Interviewer: The binder covers a surface made mostly of loops, with a short helix at one side, on glutaredoxin arsenate reductase from Bacillota.

The target sequence is: MNKPKVAFICVHNSCRSQMAEALAKKFASDVFESYSAGTETKPQINQDAVRLIKAHYGIDMEATQHSKLLTDLPPIEIVIKMGCNVVCPYLPSRYTEDWGLDDPSGKSDAEFLAIIAQIEEKVKNLADRISNKALSI

The starting minibinder, 86 residues long, is: SLRARRFAELTERFAREHSEEDFLEAWNILFDSDDISERDFRRFMEVTYDFMKEFAGRQPWLFFLKQMPELYKPLAREAAAELESR

Folding the sequences together gives this model.
Amino acid sequence: MNKPKVAFICVHNSCRSQMAEALAKKFASDVFESYSAGTETKPQINQDAVRLIKAHYGIDMEATQHSKLLTDLPPIEIVIKMGCNVVCPYLPSRYTEDWGLDDPSGKSDAEFLAIIAQIEEKVKNLADRISNKALSI
Amino acid sequence: SLRARRFAELTERFAREHSEEDFLEAWNILFDSDDISERDFRRFMEVTYDFMKEFAGRQPWLFFLKQMPELYKPLAREAAAELESR
């Protein structure tokens, strides 16, 4: 099988799922293709997320990413929920996981960076599990 | 087949209990089985549509249709058109 497609999902696709897509592109692009979406959209990505991801990882999310709907995605093998209660929690995929992340919107930079660090760790762990064929896909 | 029977059982259990695990197991059977009857498949579509319509409007439903395995897409398109015409 070609590299599996992973979609990171939250309600608005403006913060956690956008950061997950960006970090996955940076750290896991050899292992899986990364996408993100929401059941709703925002006109722009969370600006603290844009600032902090650029400052700490050198990634300009606004240049390459935007908030989009589930219907904008190609067929997806792996769904990762950020921990928001997606309006319909039962999204079809070959494999689904909920990362249970707190929403950092409106929080301090320290709280925001803690969430970003958790996303990086989980992205790398997911990549390891896919590489080792530990997922049934 | 045993998987076709399991699919029907999971569909009815999902209709009652809305377990994500049951939904995903039934979904994965669609990828691995070519003997799901039209009746059982249409029932799965109906149960899923009713659930998604209650909570989510069209976005998860449209994503569900896009995700459908190729083998079942023609039947899924027919079933979806019927359900959306209600």

How do they meet?

Designer: Every structure and outcome here is computed, with no experimental check. The binder's second helix lies along target Y90, P92 and R94, while its fourth covers the stretch from target L69 to I76 and also reaches P92. Each variant is built on, and compared with, the best design so far, called the template.

Interviewer: Is binding preserved in the F31Q/Q67I variant?

Designer: Yes, predicted binding is essentially preserved, and the template stays. Binder Q31 still rests against target R94. I67 keeps contact with target P75 and P92 but gives up glutamine's hydrogen bonds to the I76 and P92 backbone, suggesting those bonds are dispensable.

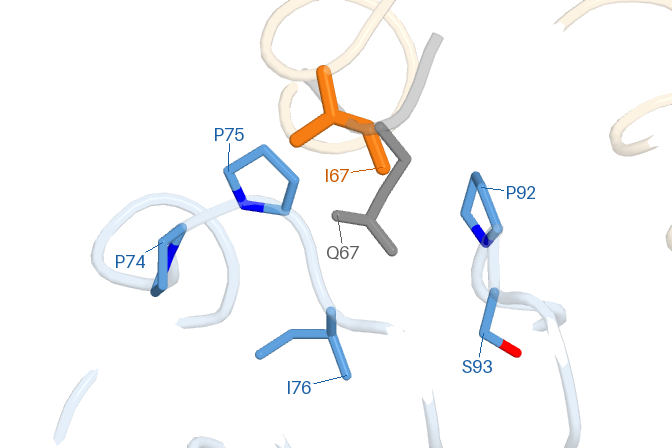
Q67I near target P75, I76 and P92, with the old side chain gray, the new one orange and target residues blue. Here and below, any dashes link polar atoms that lie close in one sampled model; the text goes by what most predictions agree on, which may be fewer bonds.

Interviewer: Stronger or weaker with F14V/A56I?

Designer: Stronger, in the prediction, so this becomes the template. The mutated residues don't explain it: binder position 14 loses target Y90, and I56 makes no lasting contact. Binder Q59 does gain a hydrogen bond to the target's L70 backbone, so the benefit may be indirect.

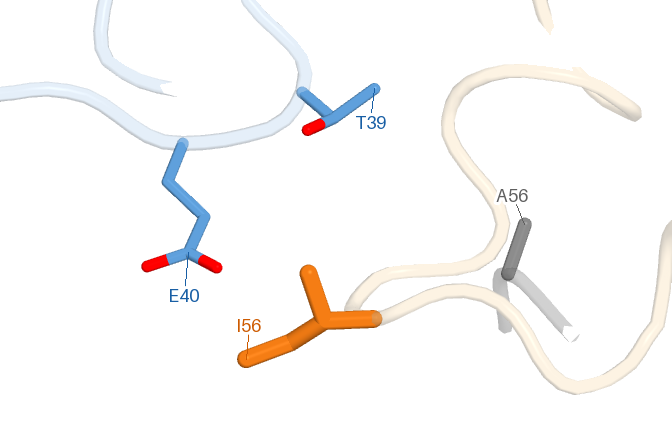
A56I near target T39 and E40, with the old binder overlaid on the new pose.

Interviewer: Does F31R/F55K improve on that template?

Designer: No, predicted binding declines. Binder R31 puts a positive charge beside target R94, and K55 loses phenylalanine's contact with target P89. Either the repulsion or the lost packing could be responsible.

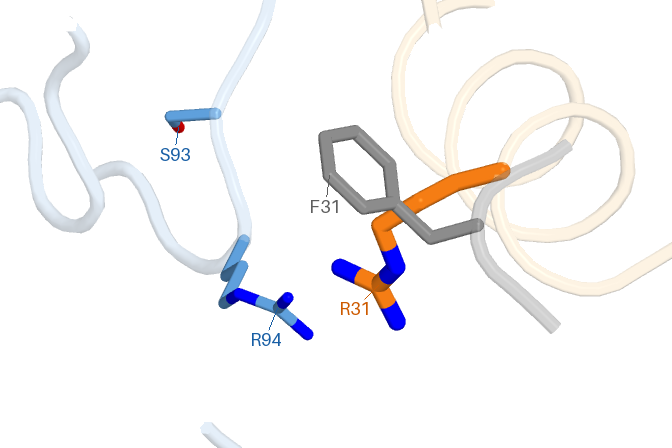
F31R beside target S93 and R94.

Interviewer: True or false: F31L/I56S costs some binding.

Designer: False; it gains predicted binding, and both mutations carry forward. Binder L31 keeps a nonpolar contact with target R94, while the small S56 settles against target P89, which isoleucine did not. Binder F63 also reaches target V79. Neither mutation can be credited alone.

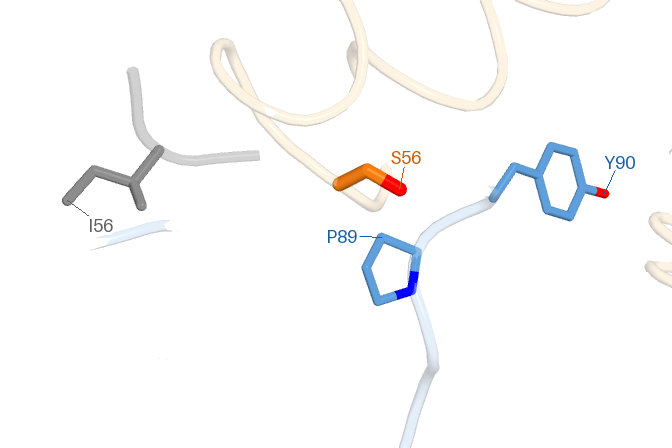
I56S near target P89 and Y90, with the old binder overlaid on the new pose.

Interviewer: Does S19Y/Q67Y outperform the template?

Designer: No, it is predicted to underperform badly. Binder position 19 only grazes target Y90 either way. Y67 trades hydrogen bonds to the target's I76 and P92 backbone for one to P74, and binder F63 loses target I76 and V79. The bulky ring may disturb its neighbour's fit.

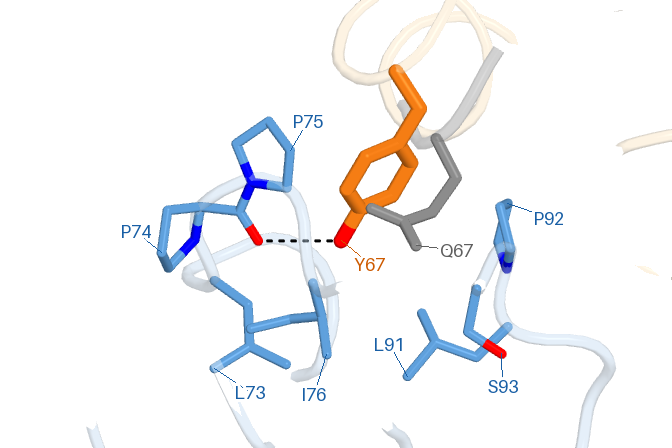
Q67Y among target P74, P75, I76 and P92.

Interviewer: Should I expect F64Y/Q67R to boost binding?

Designer: No, expect a steep decline. In the template, binder F64 and Q67 both meet target P92. An added hydroxyl and a long, charged side chain may fit poorly there, but no reliable pose emerges to show it.

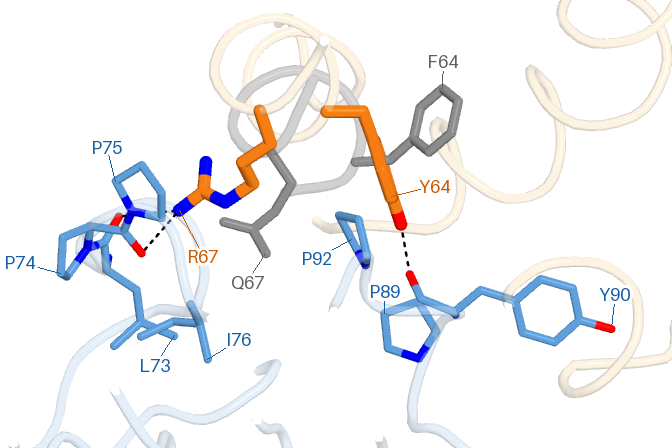
F64Y/Q67R near target I76, Y90 and P92.

Interviewer: Does binding survive D32P/F63P?

Designer: No, modelled binding is greatly reduced, and the binder shifts. Its position 32 loses the salt bridge to target R94, and 63 loses target I76, V79, L91 and P92. Proline also lacks the backbone hydrogen that helices rely on, so both helices may suffer.

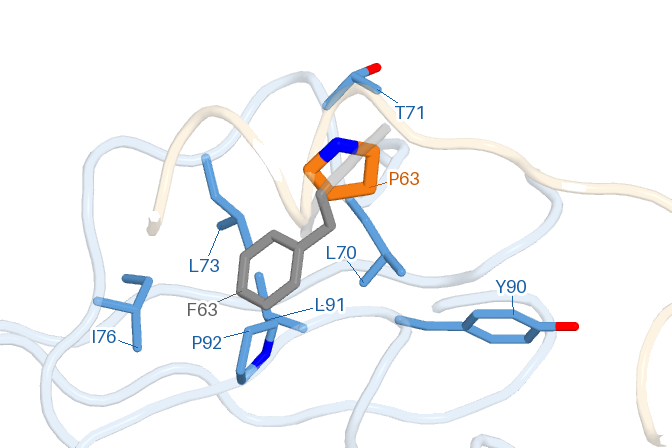
F63P facing target L70, I76, L91 and P92.

Interviewer: Is Q59V/Q67S stronger or weaker?

Designer: Weaker, as modelled, with a shifted pose. Binder V59 cannot make glutamine's hydrogen bonds to target L70 and T71, and S67 only brushes target P75 and P92. The fourth helix plausibly loses anchorage.

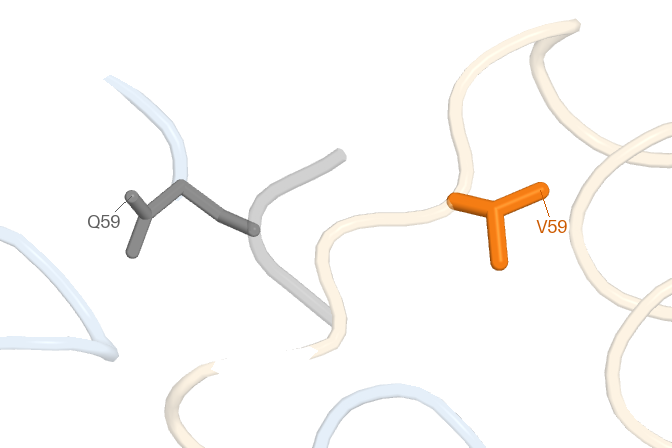
Q59V, with the old binder overlaid on the new pose.

Interviewer: Is binding improved in L31E/S56W?

Designer: No, computed binding declines. Binder E31 adds a salt bridge to target R94, and W56 spreads over target V87 through Y90, where serine met only P89. Binder M52 and F63 lose some packing, but the contacts don't clearly explain the result.

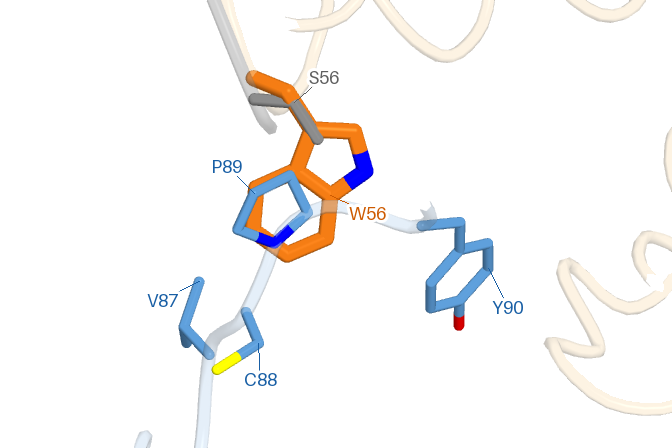
S56W against target V87, C88, P89 and Y90.

Interviewer: True or false: F51I/F63P sacrifices binding.

Designer: True, the predicted loss is large. Binder I51 still touches target Y90, but P63 abandons the hydrophobic patch around target L70 and L91, touching only T71. Binder Q59 loses contacts too, consistent with a disturbed fourth helix.

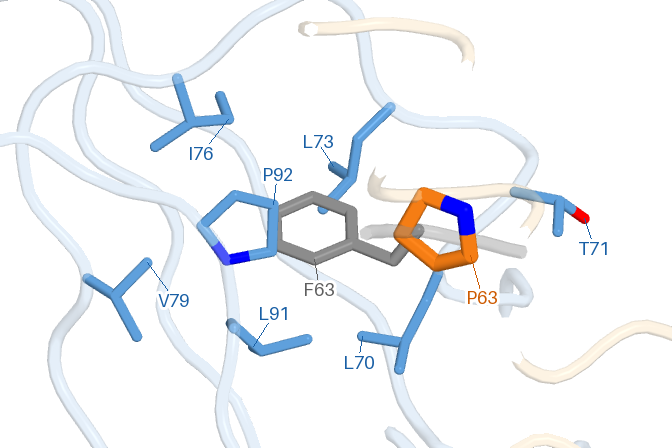
F63P near target L70, T71, V79 and L91.

Interviewer: Does S56F/F63W beat the template?

Designer: No, it falls far behind in predicted binding. Binder F56 covers target V87 through Y90. W63 keeps phenylalanine's partners and adds a hydrogen bond to the target's L70 backbone, while binder Q67 loses its bond to P92. The larger rings may crowd the interface despite touching more of it.

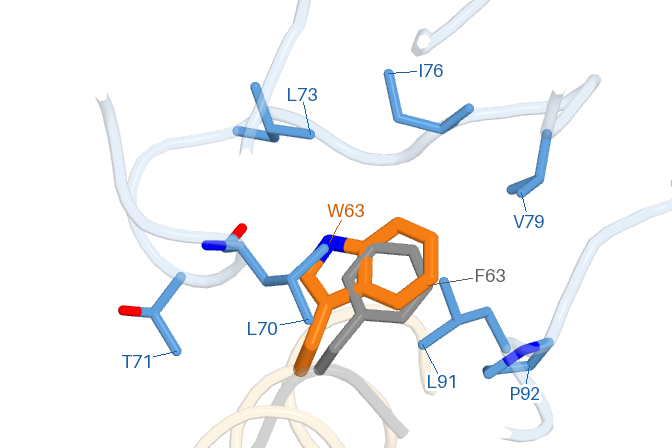
F63W among target L70, I76, V79, L91 and P92.

Interviewer: Is a boost likely from F51V/Q59I?

Designer: No, expect a decline. Binder V51 still meets target Y90, but I59 loses glutamine's packing against target T39 and L69 and its hydrogen bonds to L70 and T71. That site seems to need a long polar side chain.

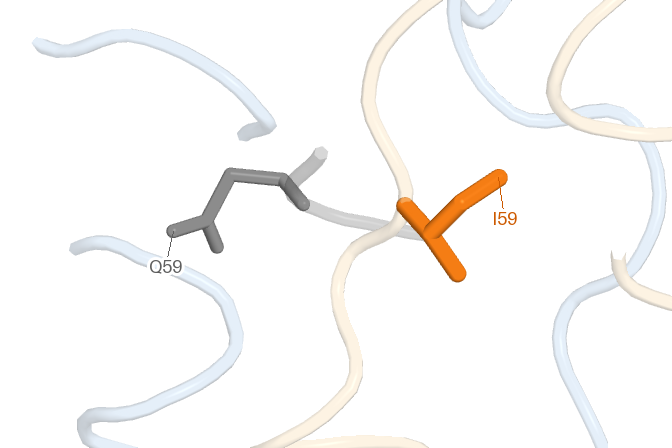
Q59I, with the old binder overlaid on the new pose.

Interviewer: Is binding preserved with V14F/Q67V?

Designer: Preserved and improved, by prediction, making this the template. Binder position 14 touches target Y90 before and after, but now offers an aromatic ring. V67 exchanges hydrogen bonds to the target backbone for packing against P75 and P92, whose nonpolar rings should suit valine. Either mutation could supply the gain.

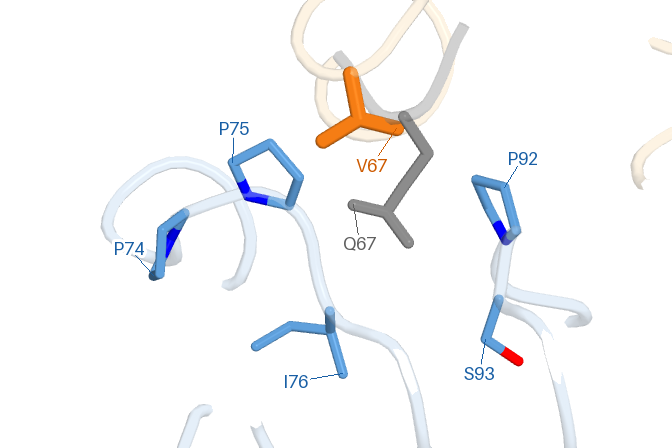
Q67V near target P75, I76 and P92.

Interviewer: Which describes F55W/Q59S, stronger or weaker?

Designer: Much weaker, in the prediction. Binder position 55 goes from grazing target V87 to lying against Y90, but S59 loses the hydrogen bonds to target L70 and T71. Serine is polar, yet probably too short to reach.

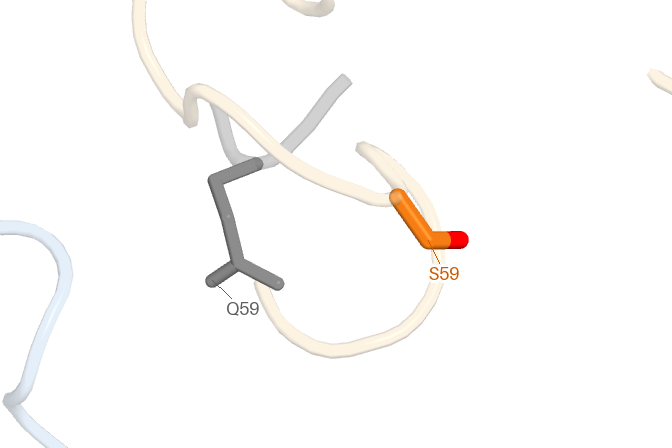
Q59S, with the old binder overlaid on the new pose.

Interviewer: Compared with the template, does S19E/L31V bind better?

Designer: No, predicted binding drops sharply, leaving no dependable pose. In the template, binder S19 hardly meets target Y90, and L31 leans on target R94. Valine is shorter and less suited to helices, but the cause remains uncertain.

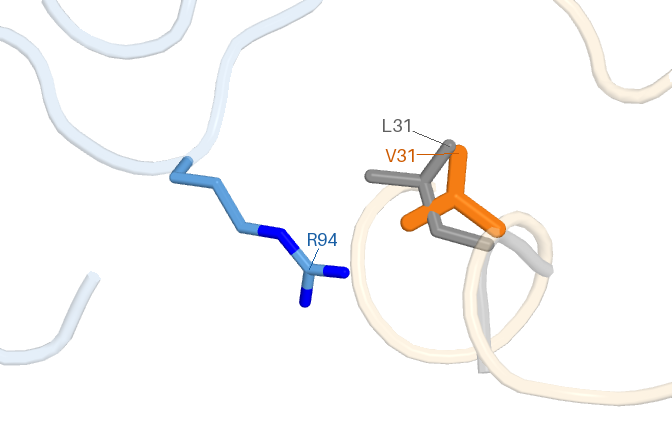
L31V beside target R94, with the variant overlaid on the template's pose.

Interviewer: True or false: H18I/D32W gives up some binding.

Designer: True, a great deal by prediction, and the variant cannot be placed reliably. The template's H18 makes a backbone hydrogen bond with target Y90, and its D32 pairs with target R94. Tryptophan cannot form that salt bridge, which may contribute.

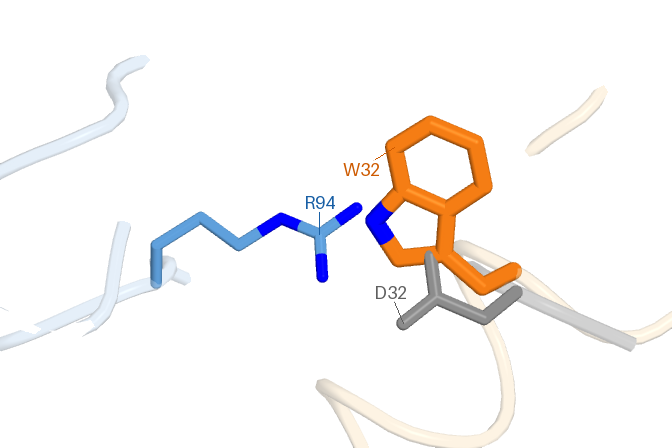
D32W beside target R94, with the variant overlaid on the template's pose.

Interviewer: Does L24F/L62Q outperform the template?

Designer: No, its computed binding is far poorer. The template's L24 and L62 rest on target T96 and T71, respectively. Extra bulk at one or polarity at the other could spoil the fit, though without a trustworthy pose that is conjecture.

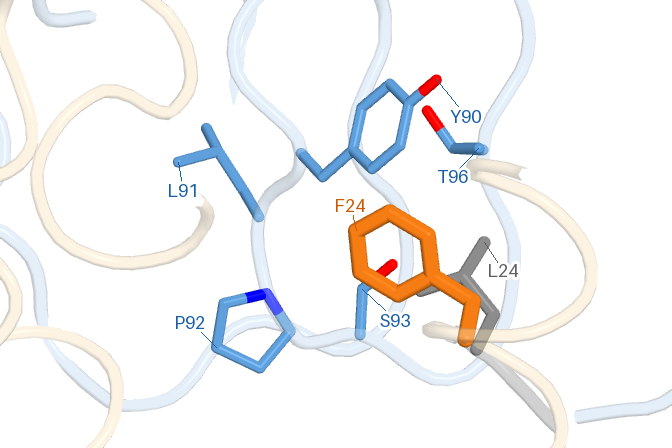
L24F near target P92 and T96, with the variant overlaid on the template's pose.

Interviewer: Should M52F/V67S boost binding?

Designer: No, expect about the same, so the template stays. Binder F52 lies against target Y90, which methionine only skimmed, while S67 keeps target P92 but loses P75. The effects may offset each other, or both may be small.

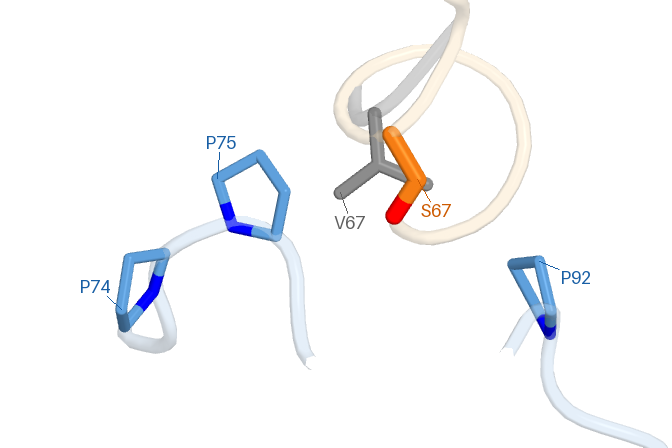
V67S near target P74, P75 and P92.

Interviewer: Is binding maintained in F23V/Q59S?

Designer: No, predicted binding is greatly reduced, and the pose moves. Binder V23 keeps target Y90 but loses P92, and S59 again lets go of target L70 and T71. The second and fourth helices probably both lose support.

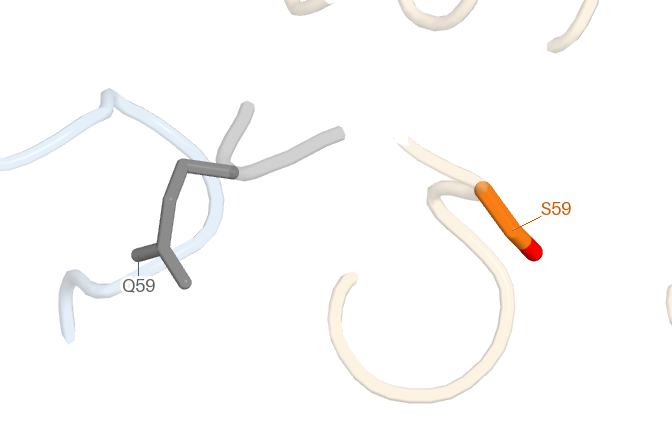
Q59S, with the old binder superimposed on the new pose.

Interviewer: Which design is best overall?

Designer: The one that differs from the start by F31L/A56S/Q67V. Its predicted binding is far better, and its interface is modelled with confidence.

Its sequence is: SLRARRFAELTERFAREHSEEDFLEAWNILLDSDDISERDFRRFMEVTYDFMKEFSGRQPWLFFLKVMPELYKPLAREAAAELESR

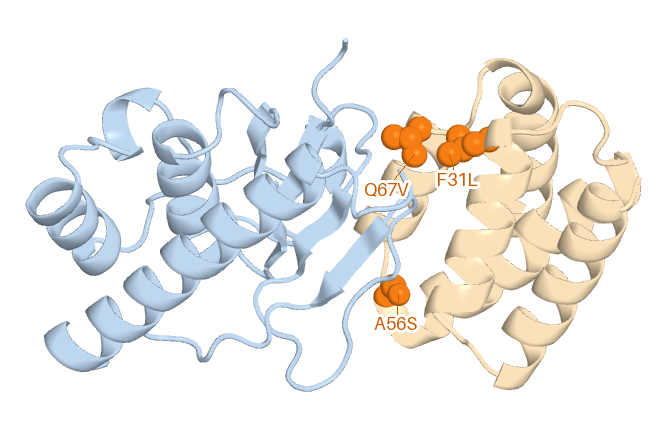
The final complex, with the target pale blue, the binder pale orange and the F31L/A56S/Q67V side chains as orange spheres.

Interviewer: What does this target want from a binder?

Designer: The mutations come in pairs, so preferences at single positions are inferences. On the binder's fourth helix, the predictions favor glutamine at 59, hydrogen bonding to target L70 and T71, and phenylalanine at 63, against the hydrophobic patch of target L70, L91 and P92. Every variant replacing either fares worse. Binder position 67 is more tolerant, with a compact valine against target P75 and P92 in the best design.

Elsewhere, they favor aromatic binder residues F14, F23, W27 and F51 around target Y90 and P92, and acidic E20 and D32 opposite target K81 and R94. The best design also has leucines at 24, 31 and 62 and a small serine at 56.

They disfavor proline in the contacting helices, positive charge beside target R94, large rings at binder 56, tryptophan at 63, and tyrosine or arginine at 67. Fit appears to matter more than how much of the target a side chain touches.